Designing a minibinder for 7,8-dihydroneopterin aldolase

The target is 7,8-dihydroneopterin aldolase from Microbacteriaceae: MPSRPGPAAHPALPQPQLDVIHIHRLHVRGFHGVHDHERAEGQDFYIDADVWIDTRAAAASDDVADTLHYGHLMIALADIAGGEPVDLLETLAERLAAVTLAFAGPQAVRITVHKPQAPVNLDFEDVTVSILRFRPDDDGPVSTATGVGTPDQDARVGDPEAHGDDRNGEPT

The starting binder: MSRPLSELARELLEAARDRYGEGSPAYPEDLERFFDNLPEGSSEKWVRRVARAFRRIYEAERRQ

Co-folded model of the target and the binder:
């Protein structure tokens, strides 16, 4: 099926210059699950993250500002996975991916959540959910052209309510 | 409570900028990027949780 064909702007390289930072099995105690005892007692979860990012600038500058600070990412992942419970591992994985993509460098992330103590009355070693998500790509330059800045509301005229987002204030 | 999430997001960003000052771009910018891509239907509790996670990162840095 046709996907978004992409990015013609990178002409020649079939493999863009993305490298991977991998976090392996970050351990977090959490309360996710649909069963009462899971919510009451908790269990161990482990998180892997593969983060696609171009590391060449940081390698040249030797400056962490030019790459992903993986310690910061690990703190954020652990805080979220150890915090408010959700029912599904898919929901947790989406949340972890979204936070990872909030950092400046990552272009894509694969999150795998391990739940080896899933309450299944069978003999197994692990169950996982793994998802791959990409930074929202604009088909044009994202140079902050987002929105703000252009004029638009001259509206005193019955501003068409905002689609726009005008945080208007409803003054009252 | 029906306050728009965009108002909450702005409030949280302003608080982050006030707390960590000018020239401290990593934390507020990452949070802003998260909010710019916030899906419709996100809950206020989730938004606050993310803001707290980023705050913990910055405060851990200050402790060295």
């Amino acid at each position: 099926m046709p996907s978004r064909p992409g990015p013609a702007a990178h002409p020649a390289l079939p493999q863009p210059q993305l490298d991977v930072i991998h976090i392996h099995r970050l351990h977090v105690r959490g309360f996710h699950g649909v069963h009462d005892h899971e919510r009451a007692e908790g269990q161990d979860f482990y998180i892997d993250a593969d983060v696609w990012i171009d590391t060449r600038a940081a390698a040249a500058s030797d400056d962490v500002a030019d790459t992903l600070h993986y310690g910061h990412l690990m703190i954020a992942l652990a805080d979220i996975a150890g915090g408010e419970p959700v029912d599904l591992l898919e929901t947790l994985a989406e949340r972890l991916a979204a936070v990872t993509l909030a950092f400046a460098g990552p272009q894509a992330v694969r999150i795998t959540v391990h739940k080896p103590q899933a309450p299944v009355n069978l003999d197994f070693e692990d169950v996982t959910v793994s998802i791959l998500r990409f930074r929202p790509d604009d088909d044009g330059p994202v140079s902050t052209a987002t929105g703000v800045g252009t004029p638009d509301q001259d509206a005193r005229v019955g501003d068409p309510e905002a689609h726009g987002d005008d945080r208007n204030g409803e003054p009252t | 409570m029906s306050r728009p999430l965009s108002e909450l997001a702005r409030e949280l960003l302003e608080a982050a900028r006030d707390r960590y000052g000018e020239g401290s771009p990593a934390y507020p910018e990452d949070l802003e990027r998260f909010f710019d891509n916030l899906p419709e239907g996100s809950s206020e509790k989730w938004v606050r949780r993310v803001a707290r996670a980023f705050r913990r990162i910055y405060e851990a840095e200050r402790r060295q």

All structures and binding outcomes here are computational estimates, and none has been measured.

1. Binder W46 lies against target I80 and R95, while binder D36 has no stable contact. What does D36A+W46F do? Result: The design is a far better predicted binder and becomes the running best. F46 keeps both contacts, adds target V99 and makes a backbone hydrogen bond to target E84. The smaller ring probably fits this largely nonpolar patch better, though A36 may help by stabilizing its helix.

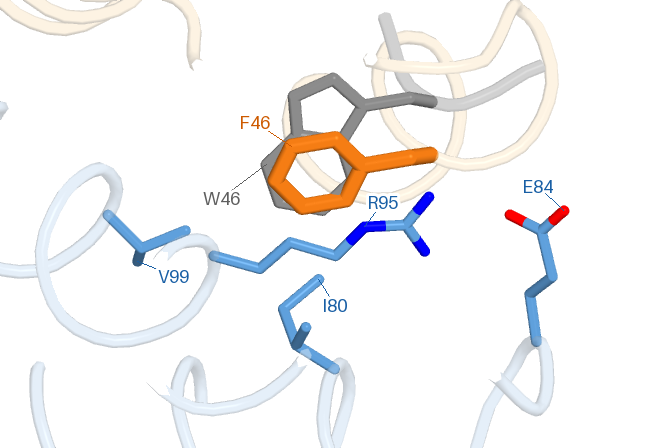
W46F beside target I80, E84, R95 and V99, with the old side chain gray, the new one orange and target residues blue. In every panel, a dashed line is a polar contact in that particular model; some don't hold up in repeat predictions, and the text doesn't count them.

2. Binder R33 hydrogen-bonds to the backbone of target A102, and binder S43 to target E84. How does R33L+S43E fare? Result: The calculation strongly disfavors it and finds no reliable pose. Leucine's side chain cannot donate a hydrogen bond, and glutamate may repel target E84.

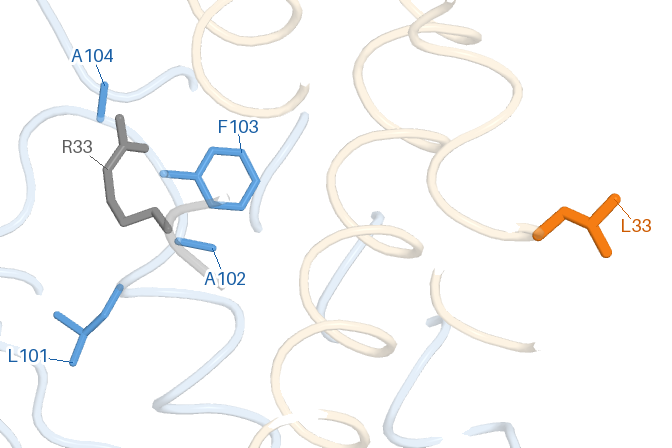
R33L overlaid on the earlier pose, near target L101, A102, F103 and A104.

3. Binder D30 grazes target A102, F103 and A104, and binder A60 makes no lasting contact. What about D30M+A60L? Result: It is more likely to bind, by the model, and both replacements join the running best. M30 settles against target F103, while L60 brushes target H72 and I75. Methionine plausibly suits the aromatic surface better than a charge does, but either replacement could contribute.

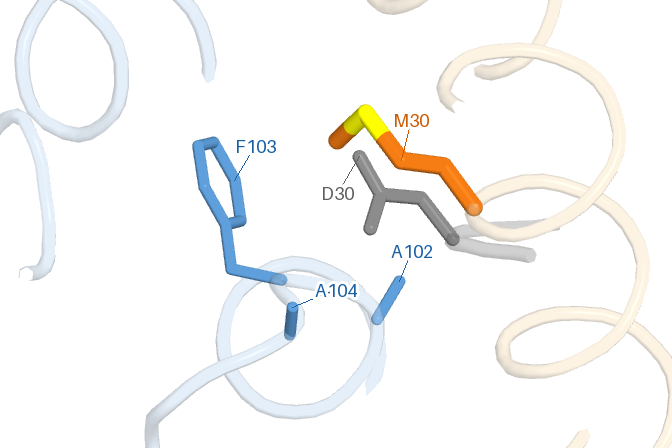
D30M beside target A102, F103 and A104.

4. Binder G41 skims target R95, binder K45 meets target E84, and binder F54 covers target V99 and A102. What follows from G41D+K45R+F54L? Result: This is a much poorer predicted binder. R45 forms a salt bridge with target E84, but the pose shifts and L54 loses target V99. Leucine may underfill the ring's space, or the loop may need glycine's flexibility.

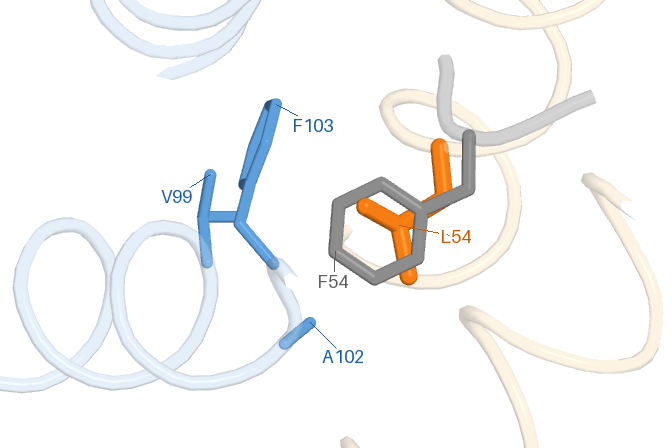
F54L beside target V99, A102 and F103.

5. Binder M30 rests on target F103, binder R33 bonds to target A102, and binder G41 sits by target R95. Does M30Y+R33Y+G41D help or hurt? Result: By the model, binding is far less likely. Y30 keeps target F103 and D41 gains a backbone hydrogen bond to target R95, but Y33 moves to target L101, R135 and P136. Losing arginine's hydrogen bond may outweigh the gains.

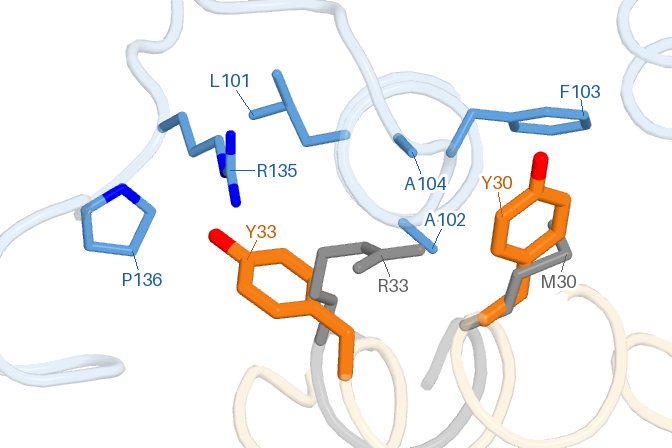
R33Y and M30Y among target L101 to A104, R135 and P136.

6. Binder N37 touches target P136, binder E61 touches target H72, and binder E22 has no regular partner. What does E22D+N37A+E61S change? Result: Predicted binding is about the same, so the running best stands. A37 still reaches target P136, while S61 only grazes target H72, suggesting that neither original side chain is essential.

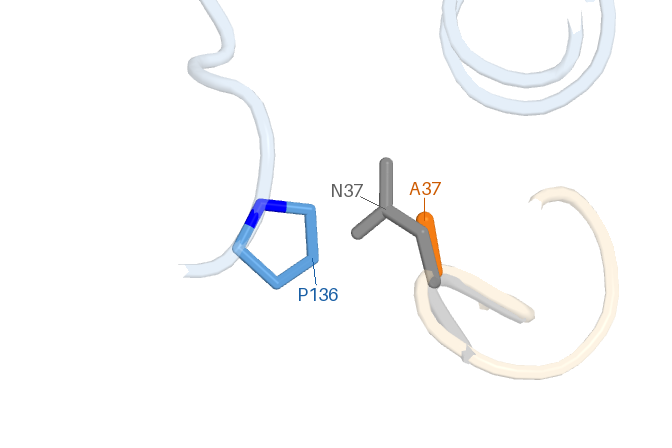
N37A near target P136, with the old binder overlaid on the new pose.

7. Binder K45 lies along target E84, and binder F46 against target I80 and R95. Where does K45F+F46I lead? Result: It is heavily disfavored by the calculation, with no dependable placement. Likely costs are the lost positive charge beside target E84 and the exchange of a flat ring for a branched chain.

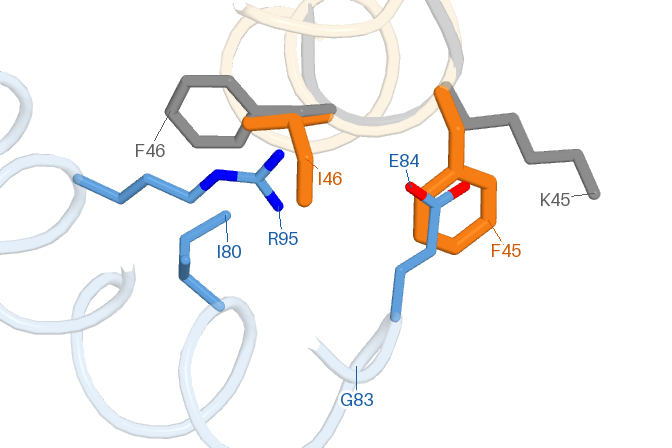
F46I and K45F overlaid on the earlier pose, near target I80, G83, E84 and R95.

8. Binder A36 has no stable contact, whereas binder F54 covers target V99 and A102. What happens with A36G+F54R? Result: A far poorer predicted binder emerges, its pose uncertain. Arginine probably brings charge into a nonpolar patch, and glycine may loosen the second helix.

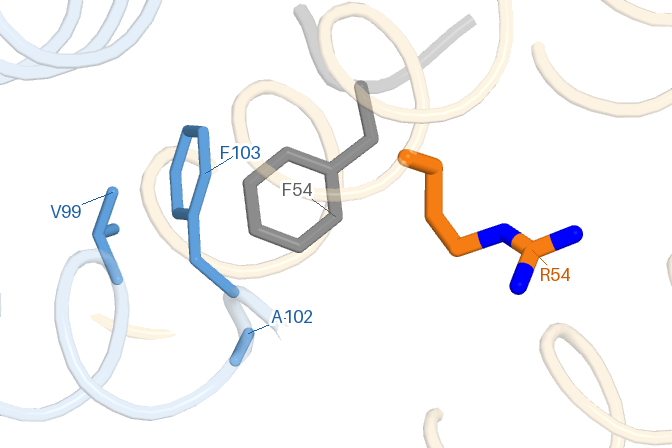
F54R overlaid on the earlier pose, near target V99, A102 and F103.

9. Binder M30 and R33 together cover target A102 to A104. How about M30G+R33W? Result: The model makes it much less likely to bind. In a shifted pose, G30 loses target F103, and W33 spreads over target L101, A102, R135 and P136 without the hydrogen bond. Extra bulk apparently cannot make up for these losses.

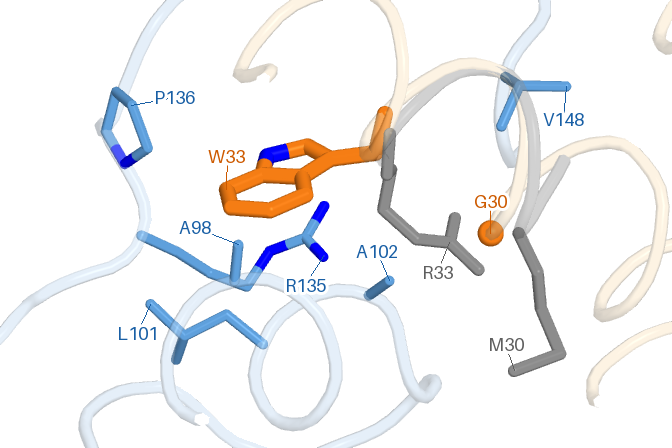
R33W and M30G near target L101, A102, R135 and P136, with the old binder overlaid on the new pose.

10. Binder P39, in a loop, sits on target E94 and A98, and binder K45 on target E84. What does P39L+K45R bring? Result: The calculation strongly disfavors it, and no clear pose appears. Proline's rigid ring may be what shapes this loop against the target, though the pair leaves the cause open.

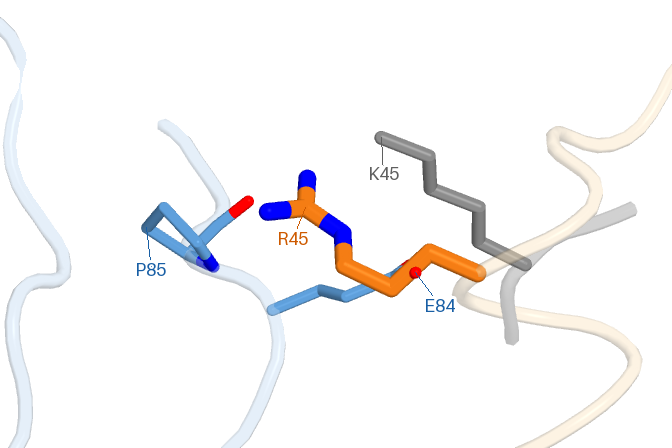
K45R overlaid on the earlier pose, near target E84 and P85.

11. Binder M30, R33 and F54 share the patch formed by target V99 and A102 to A104. What comes of M30E+R33L+F54N? Result: It is a much poorer predicted binder that cannot be placed with confidence. Two nonpolar side chains turn polar and a hydrogen-bond donor disappears, which probably undermines the whole patch.

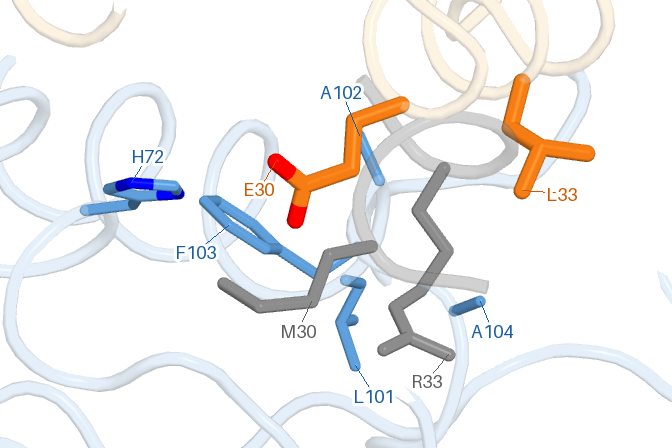
R33L and M30E with target H72 and L101 to A104.

12. Binder F34 contacts target A98, binder S43 skims target E84 and R95, and binder F46 meets target I80 and R95. How does F34W+S43Q+F46L compare? Result: Binding is far less likely, by the model, and the pose is unresolved. Tryptophan may crowd one site while leucine underfills the other.

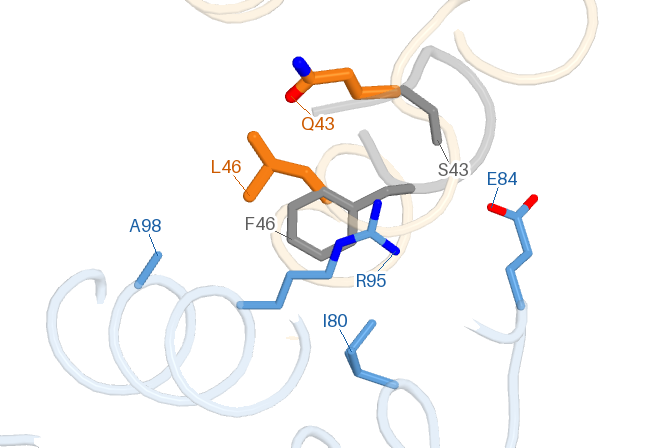
F46L and S43Q overlaid on the earlier pose, near target I80, E84, R95 and A98.

13. Binder V50 nestles against target I80 and V99, and binder A53 just reaches target D79. What about V50Y+A53Y? Result: The design is strongly disfavored by the calculation. Y50 hydrogen-bonds to target D79 and Y53 to the backbone of target H72, but in a different pose. Two large rings probably cannot fit the original arrangement.

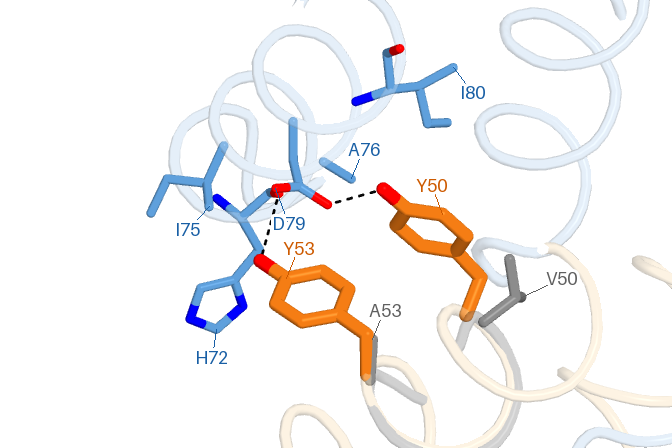
V50Y and A53Y near target H72, A76, D79 and I80, with the old binder overlaid on the new pose.

14. Binder P39 rests on target E94 and A98, while binder L60 brushes target H72 and I75. What does P39Y+L60Y do? Result: It is a far poorer predicted binder, without a convincing pose. As in design 10, suspicion falls on losing proline, although again that replacement is not isolated.

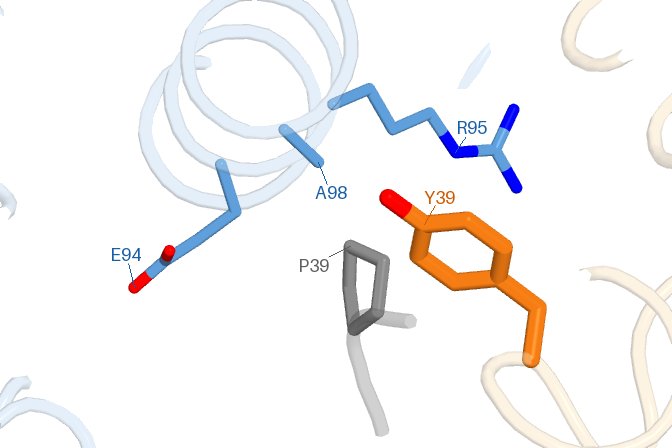
P39Y overlaid on the earlier pose, near target E94, R95 and A98.

15. Binder F46 touches target I80 and R95, and binder F54 touches target V99 and A102. What if F46Y+F54Y adds a hydroxyl to each? Result: The design is less likely to bind, by the model. The tyrosines hydrogen-bond to the backbones of target R95 and V99, respectively, but the pose shifts. The new bonds may not repay the cost of burying polar groups.

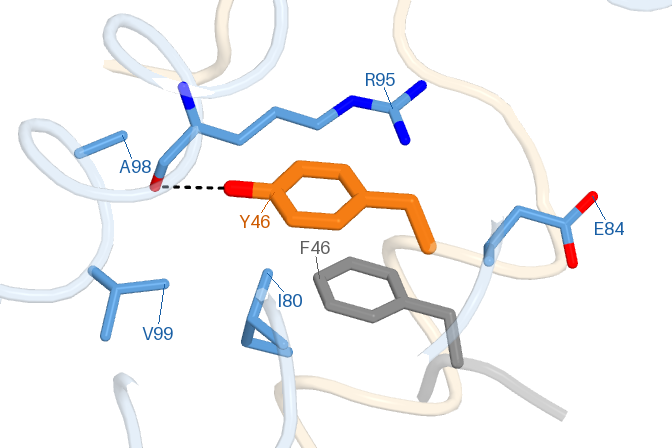
F46Y beside target I80, E84, R95, A98 and V99.

16. Binder I57 contacts target H72 and A76, and binder F46 contacts target I80 and R95. How does F46I+I57V fare? Result: The calculation heavily disfavors it and yields no trustworthy pose. With designs 7 and 12, this suggests that binder position 46 needs a ring, though the shorter V57 may also cost packing.

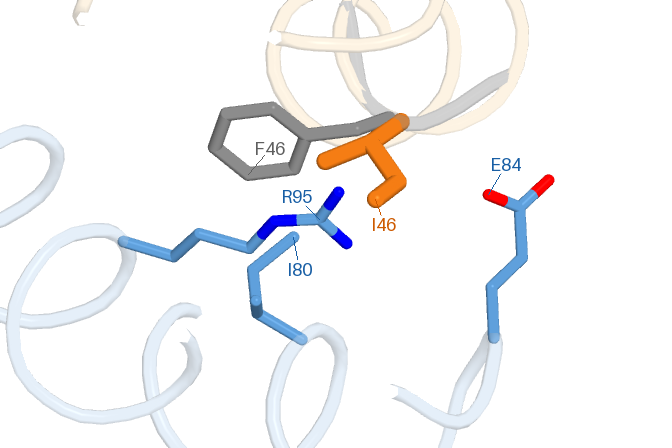
F46I overlaid on the earlier pose, near target I80, E84 and R95.

17. Binder A9 has no lasting contact, binder K45 meets target E84, and binder A53 grazes target D79. What follows from A9L+K45R+A53V? Result: This is a better predicted binder and becomes the running best. R45 forms a salt bridge with target E84, V53 fits against target A76 and D79, and L9 still has no partner. Charge pairing and snugger packing may both help, and the setbacks in designs 4 and 10 probably stem from the replacements accompanying K45R.

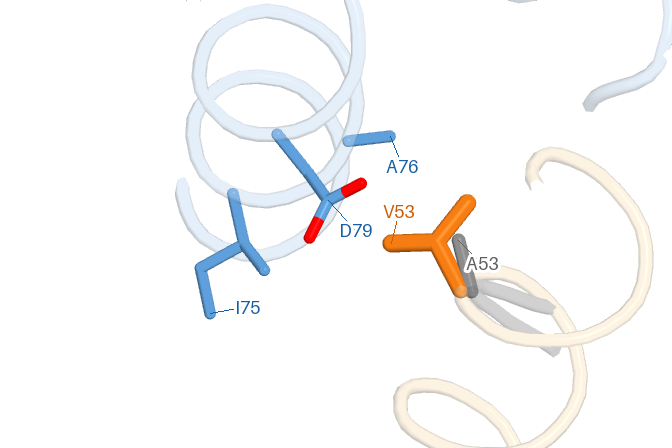
A53V near target I75, A76 and D79, with the old binder overlaid on the new pose.

18. Binder F34 sits on target A98, and binder M1 has no stable contact. What does M1H+F34W bring? Result: By the model, it is much less likely to bind. W34 adds target V99 and A102, but the pose shifts, pulling binder P39 off target A98 and binder V50 off target V99. The larger ring seems to gain contacts at its neighbors' expense.

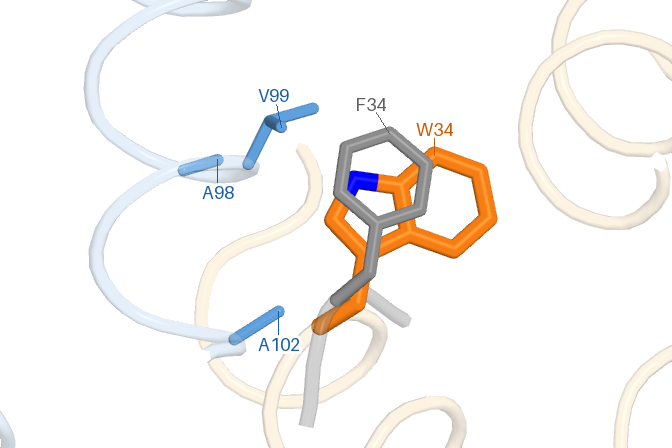
F34W beside target A98, V99 and A102.

19. Binder R49 forms a salt bridge with target D79 and touches target I80, while binder R3 and P4 lack steady partners. What about R3E+P4K+R49H? Result: It is neither favored nor disfavored by the calculation, and the running best stays. In a shifted pose, H49 hydrogen-bonds to target D79 and binder I57 gains target F103, perhaps offsetting the lost salt bridge.

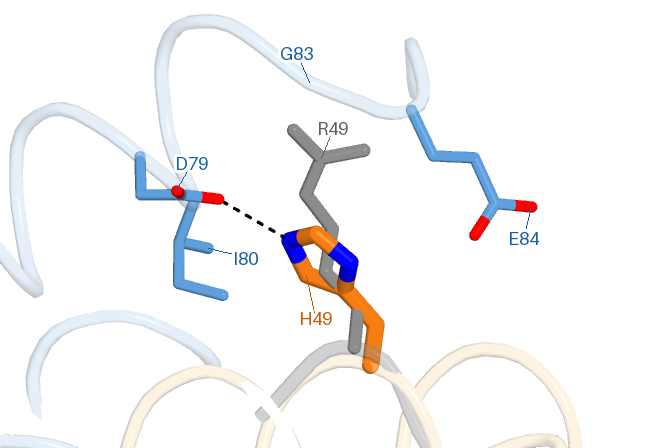
R49H beside target D79, I80, G83 and E84.

The best overall is design 17, a far better predicted binder than the start, with a confidently modelled interface. It carries A9L+D30M+D36A+K45R+W46F+A53V+A60L: MSRPLSELLRELLEAARDRYGEGSPAYPEMLERFFANLPEGSSERFVRRVARVFRRIYELERRQ

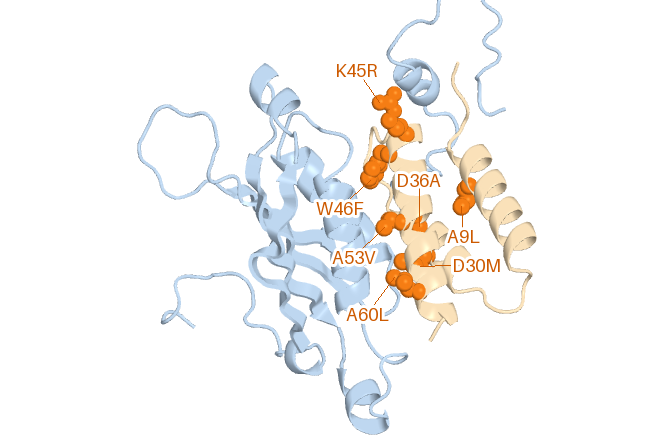
The final complex, with the target pale blue, the binder pale orange and side chains that differ from the start as orange spheres.

The predictions favor a closely fitted nonpolar face on the binder's second and third helices. Phenylalanines at binder positions 34, 46 and 54 cover target I80, R95, A98, V99 and A102. Compact binder V50, V53 and I57 follow the target helix from H72 to I80, binder M30 meets target F103, and binder P39 sets the loop against target E94 and A98. Around this core, the model favors binder R33 for its hydrogen bond to the backbone of target A102, a positive side chain at binder 45 for target E84, and a hydrogen-bond donor at binder 49 for target D79. Binder positions 37 and 61 appear tolerant.

Because the replacements come in groups, these preferences are inferences. On the binder, the predictions argue against tryptophan at 34, paired large rings at 50 and 53, polar or nonaromatic side chains at 46 and 54, and giving up R33 or P39.